# Substitutions in a nanobody designed against PqqD

The target is pyrroloquinoline quinone biosynthesis protein PqqD from Actinomycetes.

Target sequence: MNTGHRVPRRVLGVRVRRVSGDLVIGIDTDALELTDVARLIYESADGRNRVADIVDIVAAAYDADPAEVSVDVREFLDDLAGRGVVEWAVEEPFR

Starting nanobody, numbered sequentially along the chain: EVQLLESGGGEVQPGGSLRLSCAASGFTVSGKAMSWYRQAPGKQREWVSVITNDGSTEYAESVKGRFTISRDNAKNTLYLQMSSLRAEDTAVYYCAKTLVTRGGEVYGLGAYWGQGTLVTVKP

Here is the predicted structure of the unmutated complex.
Amino acid sequence: MNTGHRVPRRVLGVRVRRVSGDLVIGIDTDALELTDVARLIYESADGRNRVADIVDIVAAAYDADPAEVSVDVREFLDDLAGRGVVEWAVEEPFR
Amino acid sequence: EVQLLESGGGEVQPGGSLRLSCAASGFTVSGKAMSWYRQAPGKQREWVSVITNDGSTEYAESVKGRFTISRDNAKNTLYLQMSSLRAEDTAVYYCAKTLVTRGGEVYGLGAYWGQGTLVTVKP
Repeated sequence: MNTGHRVPRRVLGVRVRRVSGDLVIGIDTDALELTDVARLIYESADGRNRVADIVDIVAAAYDADPAEVSVDVREFLDDLAGRGVVEWAVEEPFR
Repeated sequence: EVQLLESGGGEVQPGGSLRLSCAASGFTVSGKAMSWYRQAPGKQREWVSVITNDGSTEYAESVKGRFTISRDNAKNTLYLQMSSLRAEDTAVYYCAKTLVTRGGEVYGLGAYWGQGTLVTVKP
């Protein structure tokens, strides 16, 4: 199924700290350090951007091949979702 | 869940060799831009080498001719073969999934700067 239409949203209540411009996300016994591309992807998951919009944002910011970026963004967001750091927003007509 | 697990570090004499491994799970390394980074005590993490999605390789100037990056798709593993090791190569080494720009710049894409694998080149 094409996941470019799905809308990721950062999960509320996740511990997030900004350290020297990077993000550190606390997950149970681990921490994720999000720098550069990973930080931009996470910050773009605002419950409004579709995956395809995030791909465009990243590809423009880094002057990178959108096809390669699409694969990387989808894999990263799926990983964050599996860790409970990102969730997939329910599509609502009035939202 | 994406995980990258580094191994193969240890103590070695100057001029010696080591091979580092990075076992990947949760994604395939084939066709991806994958990199090695290192961080010496008190220094910022620095890029060492990349193998691009099409198999091309690039190296930081400080390691060219001494280090070789490769991957084994059947084992889903990234390698860094290090030879002619010097004291300044002492660092914790990390692997990462990376994005390579049209200008050839390399940026980390994965999130885990975890334990890494320590390489110590004795003085």

Every structure and effect described here comes from a computational prediction rather than a measurement.

## L109F

Q: How would you describe the predicted impact of L109F on binding?

A: Positive, most likely. In the binder's CDR3 loop, L109 rests against target V37 and D72. Phenylalanine keeps both contacts, reaches target A38, I41 and F76, and gains backbone hydrogen bonds with V37 and A38. The larger ring probably fills this mostly nonpolar site between helices more completely. This variant becomes the parent sequence, the basis for subsequent changes and comparisons.

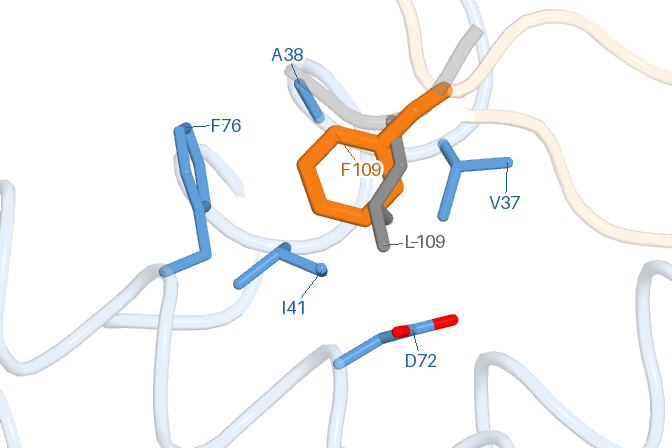
L109F, with the old side chain in gray, the new one in orange, and target V37, A38, I41, D72 and F76 in blue. These views use one predicted model apiece and draw its polar contacts as dashes; the discussion ignores those that don't recur across predictions.

## L99K + R102Y

Q: Is the L99K + R102Y variant likely to gain or lose affinity?

A: It is predicted to lose a great deal. In the parent's CDR3, L99 sits among target V37, Y62, A64 and V69, while R102 pairs its backbone with that of target D63. The variant cannot be placed reliably on the target. Burying a charged lysine in a nonpolar patch is a plausible cause, although the two substitutions are not tested separately. Neither is kept.

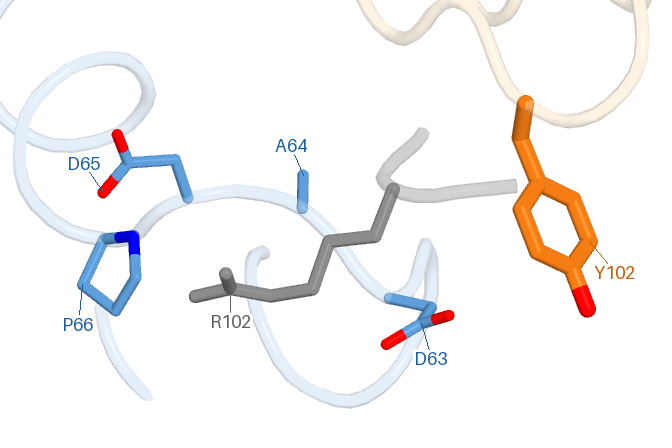
R102Y near target D63, A64, D65 and P66, with the variant overlaid on the parent's pose.

## R102N

Q: What does R102N do to the modelled strength of the complex?

A: Nothing notable. Asparagine preserves the backbone pairing with target D63, adds further hydrogen bonds to it and touches target A64. These extra contacts bring no clear benefit, suggesting that the backbone matters more here than the side chain. The parent sequence keeps R102.

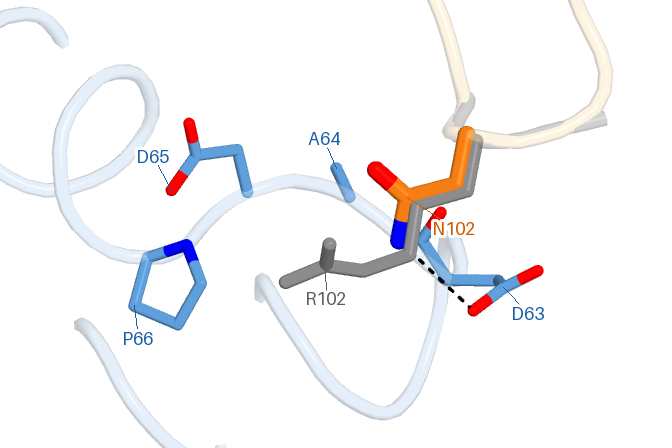
R102N beside target D63, A64, D65 and P66.

## T101M

Q: Is T101M predicted to make the nanobody a weaker or a stronger binder?

A: A weaker one. T101 in CDR3 only grazes target Y62 and D63, whereas methionine lies against Y62. Closer contact does not help, perhaps because a long side chain is awkward to accommodate here. The substitution is dropped.

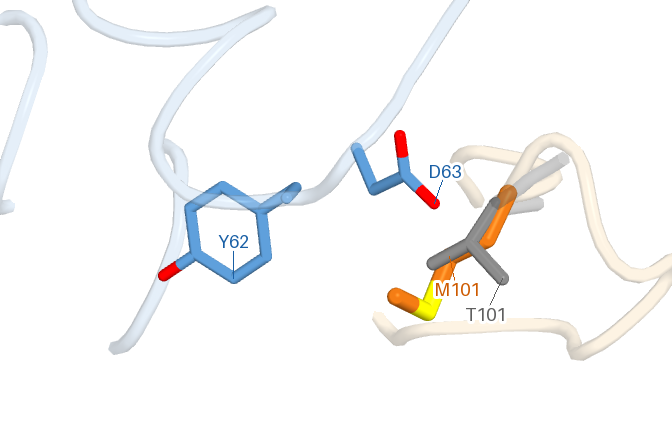
T101M beside target Y62 and D63.

## R102N + G110Q

Q: If you tried R102N + G110Q, what outcome for binding would you anticipate?

A: A predicted decline. Binder N102 makes the same contacts as when it stands alone, which points to G110Q. In the parent's CDR3, G110 forms a backbone hydrogen bond with target T35. Glutamine loses it, and neighbouring F109 loses its backbone bonds to target V37 and A38. A new bond between binder A111 and target E33 does not make up the difference. Glycine may permit a loop shape that other residues resist. The parent sequence stands.

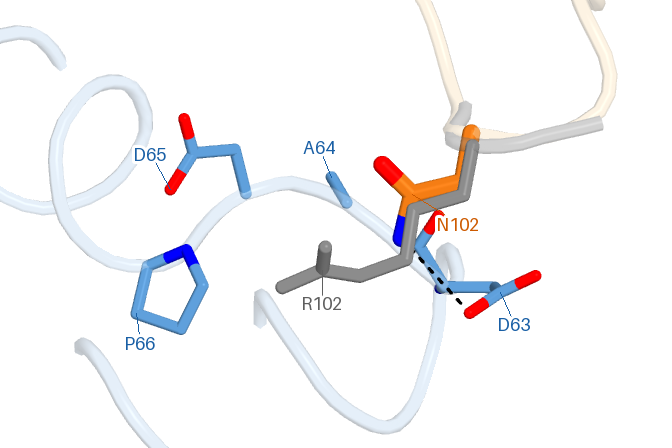
The R102N substitution of this pair, with target D63, A64, D65 and P66.

## R102Q + G110K

Q: In brief, what is the expected effect of R102Q + G110K on binding?

A: It is expected to diminish binding sharply. Binder Q102 retains arginine's contacts with target D63. K110, however, gives up the backbone bond to target T35, and binder F109 loses its bond to target V37. Replacing the glycine again looks the likelier cause, though R102Q is not tested alone. Both are discarded.

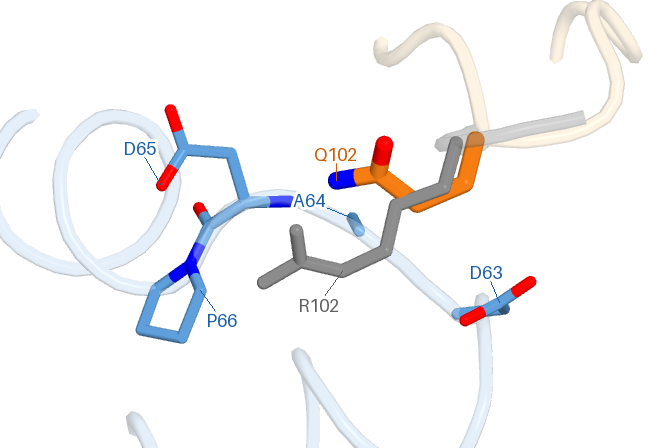
R102Q beside target D63, A64, D65 and P66.

## L99G

Q: How would you describe the predicted impact of L99G on binding?

A: Strongly negative, most likely. Glycine removes the side chain that nestles among target V37, Y62, A64 and V69, and no dependable binding arrangement emerges. This single change suggests that binder L99 is a hydrophobic anchor, although added loop flexibility may also contribute. Leucine stays.

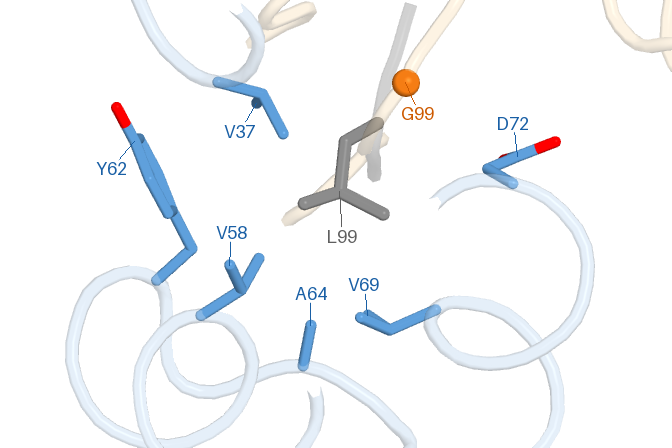
L99G among target V37, V58, Y62, A64, V69 and D72.

## K32R + A111W

Q: Is the K32R + A111W variant likely to gain or lose affinity?

A: It is predicted to lose affinity. In CDR1, arginine preserves lysine's salt bridge to target E75. In CDR3, A111 makes only glancing contact, while tryptophan spreads across target L32, L34, F76, D79 and R83. Meanwhile, binder Y112 loses its hold on target D79, and binder F109 its backbone bond to target V37. The bulky ring may displace its neighbours, but the effect cannot be assigned to either substitution alone. Neither is carried forward.

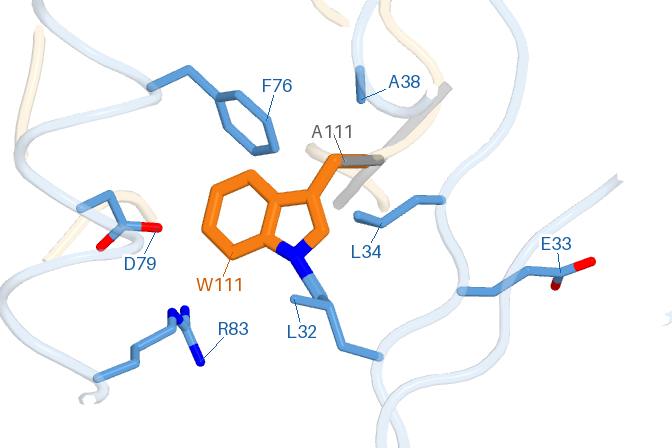
A111W with target L32, L34, F76, D79 and R83.

## F109L + G110T

Q: What does F109L + G110T do to the modelled strength of the complex?

A: It weakens it. Leucine at binder position 109 still touches target V37, D72 and F76, but loses A38, I41 and the backbone bonds. Threonine at 110 forfeits glycine's bond to target T35. Both changes plausibly contribute, and the parent sequence retains F109 and G110.

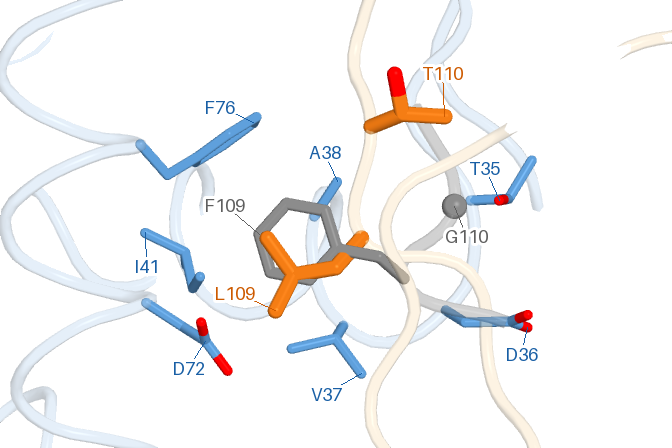
F109L + G110T with target T35, V37, A38, I41, D72 and F76.

## K97N

Q: Is K97N predicted to make the nanobody a weaker or a stronger binder?

A: Neither; predicted binding is about the same. K97 in CDR3 forms salt bridges with target D72 and E75, whereas asparagine hardly reaches D72. Binder K32 picks up a salt bridge to D72, which may compensate on this acidic helix. The parent sequence keeps K97.

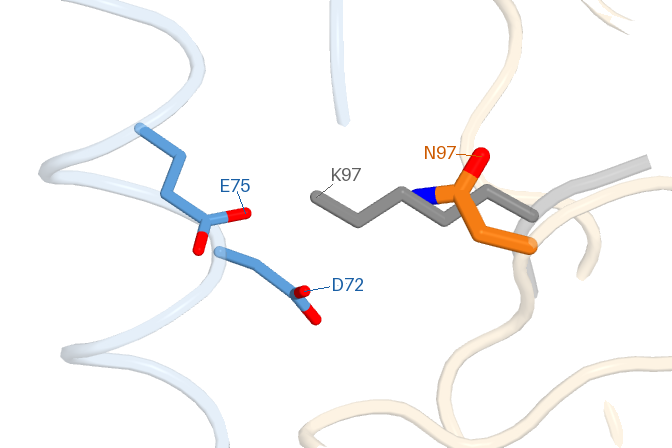
K97N facing target D72 and E75.

## R102H

Q: If you tried R102H, what outcome for binding would you anticipate?

A: Essentially no change is predicted. Like asparagine, histidine maintains the backbone pairing with target D63, adds hydrogen bonds to it and contacts target A64. This again fits a position that works mainly through its backbone. The substitution is not adopted.

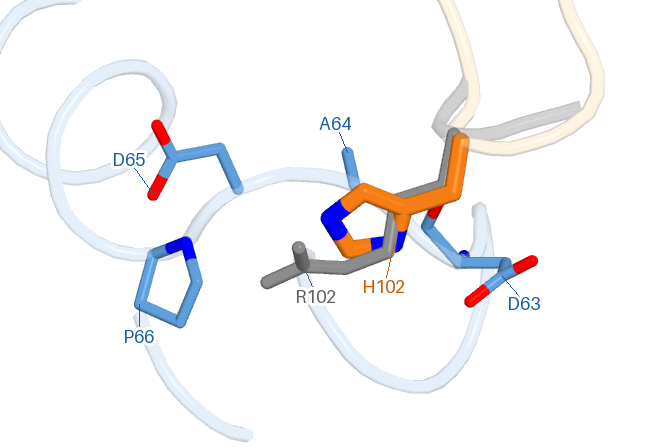
R102H beside target D63, A64, D65 and P66.

## K97L + L99G

Q: In brief, what is the expected effect of K97L + L99G on binding?

A: It is expected to diminish binding greatly. The pair removes both the charge facing target D72 and E75 and the leucine lodged against target V37, Y62, A64 and V69. The resulting complex is too uncertain to interpret. L99G alone causes a large decline, so this variant says little about K97L. The parent sequence is unchanged.

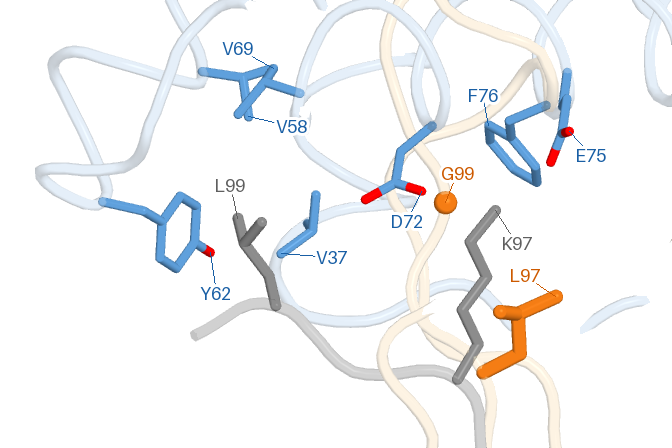
K97L + L99G overlaid on the parent's pose, near target V37, Y62, V69, D72 and E75.

## T101I

Q: How would you describe the predicted impact of T101I on binding?

A: Very negative, most likely. Where threonine skims target Y62 and D63, isoleucine presses against Y62 and A64, and binder L99 loses contact with target V69. As with methionine, extra bulk seems unwelcome, here possibly because it nudges the nearby leucine anchor. The variant is set aside.

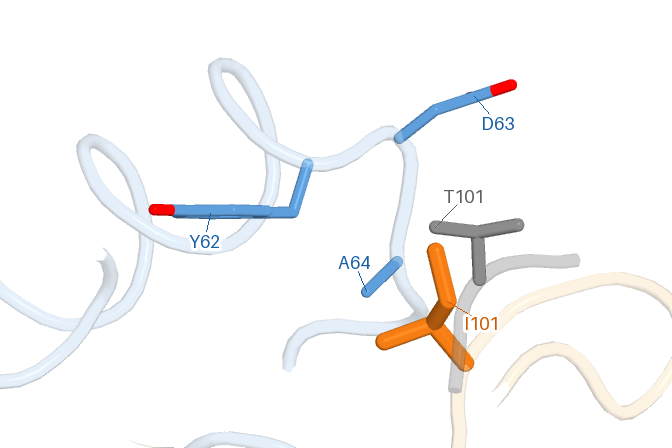
T101I beside target Y62, D63 and A64.

## T101S + Y107F

Q: Is the T101S + Y107F variant likely to gain or lose affinity?

A: It is predicted to gain affinity. Serine settles against target D63, which threonine only brushes. Further along CDR3, phenylalanine keeps tyrosine's contact with target Y62, so that contact does not need the hydroxyl. A benefit from serine's small size would fit the methionine and isoleucine results, but either substitution could be responsible. Both enter the parent sequence.

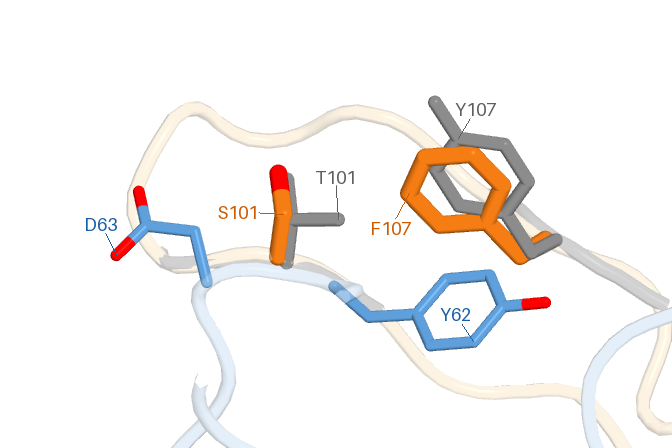
T101S + Y107F with target Y62 and D63.

## N53Y

Q: What does N53Y do to the modelled strength of the complex?

A: Nothing of note. In CDR2, tyrosine makes fuller contact with target E68 than asparagine does, and binder R102 gains contact with target D65. However, binder L99 loses its contacts with target E68 and V69, so gains and losses may cancel. The parent sequence keeps N53.

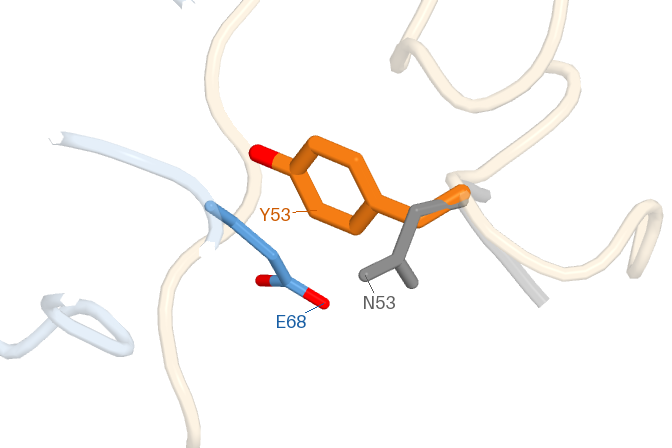
N53Y beside target E68.

## S101T + F109L

Q: Is S101T + F109L predicted to make the nanobody a weaker or a stronger binder?

A: A much weaker one. Threonine at binder position 101 leans on target Y62 instead of D63. Leucine at 109 loses the ring's packing against target A38, I41 and F76, along with the backbone bond to V37. The earlier L109F result suggests that losing the ring accounts for part of the decline, while threonine's share is uncertain. Neither reversal is kept.

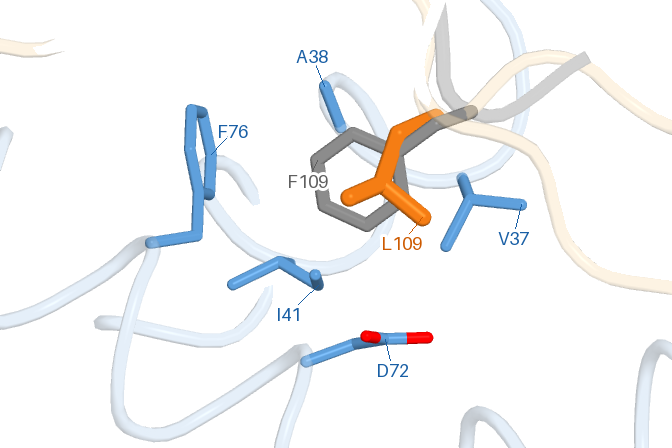
F109L among target V37, A38, I41, D72 and F76.

## G108P

Q: If you tried G108P, what outcome for binding would you anticipate?

A: A predicted improvement. G108 in CDR3 has only faint contact with target D36 and V37, while proline's ring rests on D36. Proline also restricts the backbone, which may hold neighbouring F109 in a shape suited to its site. G108P joins the parent sequence.

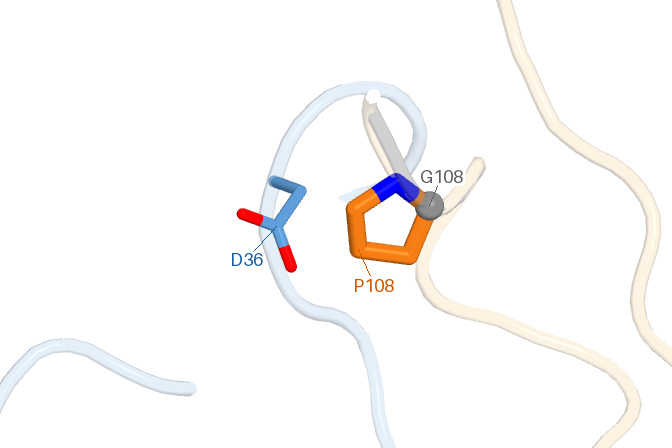
G108P beside target D36.

## Y112M

Q: In brief, what is the expected effect of Y112M on binding?

A: It is expected to have little or no effect. Y112, at the end of CDR3, lies against target F76 and D79 and hydrogen-bonds to D79. Methionine makes no consistent contact with the target, so the contacts do not explain why predicted binding holds. The parent sequence keeps Y112.

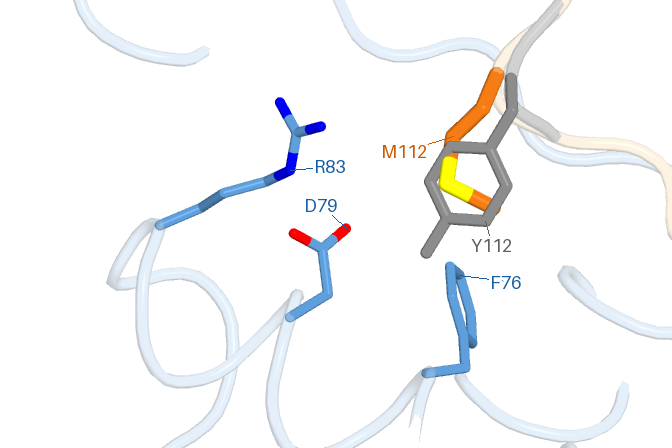
Y112M near target F76, D79 and R83.

## T101S + Y107F + G108P + L109F

The best design overall carries these four CDR3 substitutions. It is predicted to bind far better than the starting nanobody, and its interface is modelled with confidence.

Final sequence: EVQLLESGGGEVQPGGSLRLSCAASGFTVSGKAMSWYRQAPGKQREWVSVITNDGSTEYAESVKGRFTISRDNAKNTLYLQMSSLRAEDTAVYYCAKTLVSRGGEVFPFGAYWGQGTLVTVKP

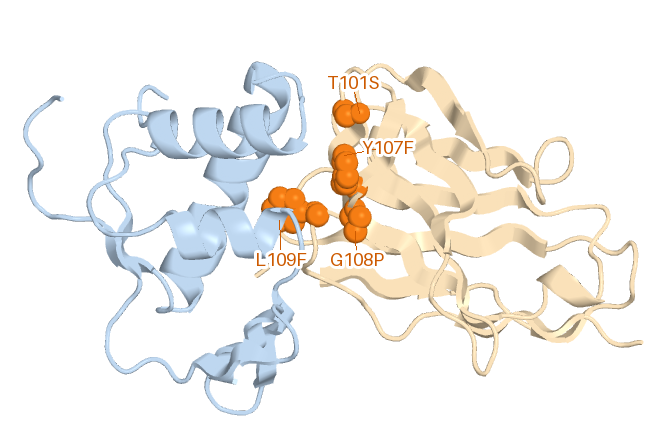
The whole final complex, with the target in pale blue, the binder in pale orange and the side chains that differ from the start as orange spheres.

## What this target wants from a binder

The predictions favor a CDR3 with two hydrophobic anchors: leucine at 99 against target V37, Y62, A64 and V69, and phenylalanine at 109 against target V37, A38, I41, D72 and F76. They favor flanking that phenylalanine with proline at 108, resting on target D36, and glycine at 110, whose backbone bonds to target T35. A small serine at 101 and an aromatic phenylalanine at 107 are favored as a pair beside target D63 and Y62.

Other positions appear more forgiving. Binder position 102 accepts arginine, asparagine or histidine, each preserving the backbone bond to target D63. Binder K32 and K97 supply positive charge to target E75 and D72, although K97N is tolerated, as are N53Y and Y112M.

The predictions argue against glycine at binder position 99, larger nonpolar side chains at 101 and leucine at 109. On the less direct evidence of paired substitutions, they also discourage lysine at 99, replacing G110 and tryptophan at 111. Throughout, they favor keeping the anchors and nearby backbone bonds in place over simply adding contacts.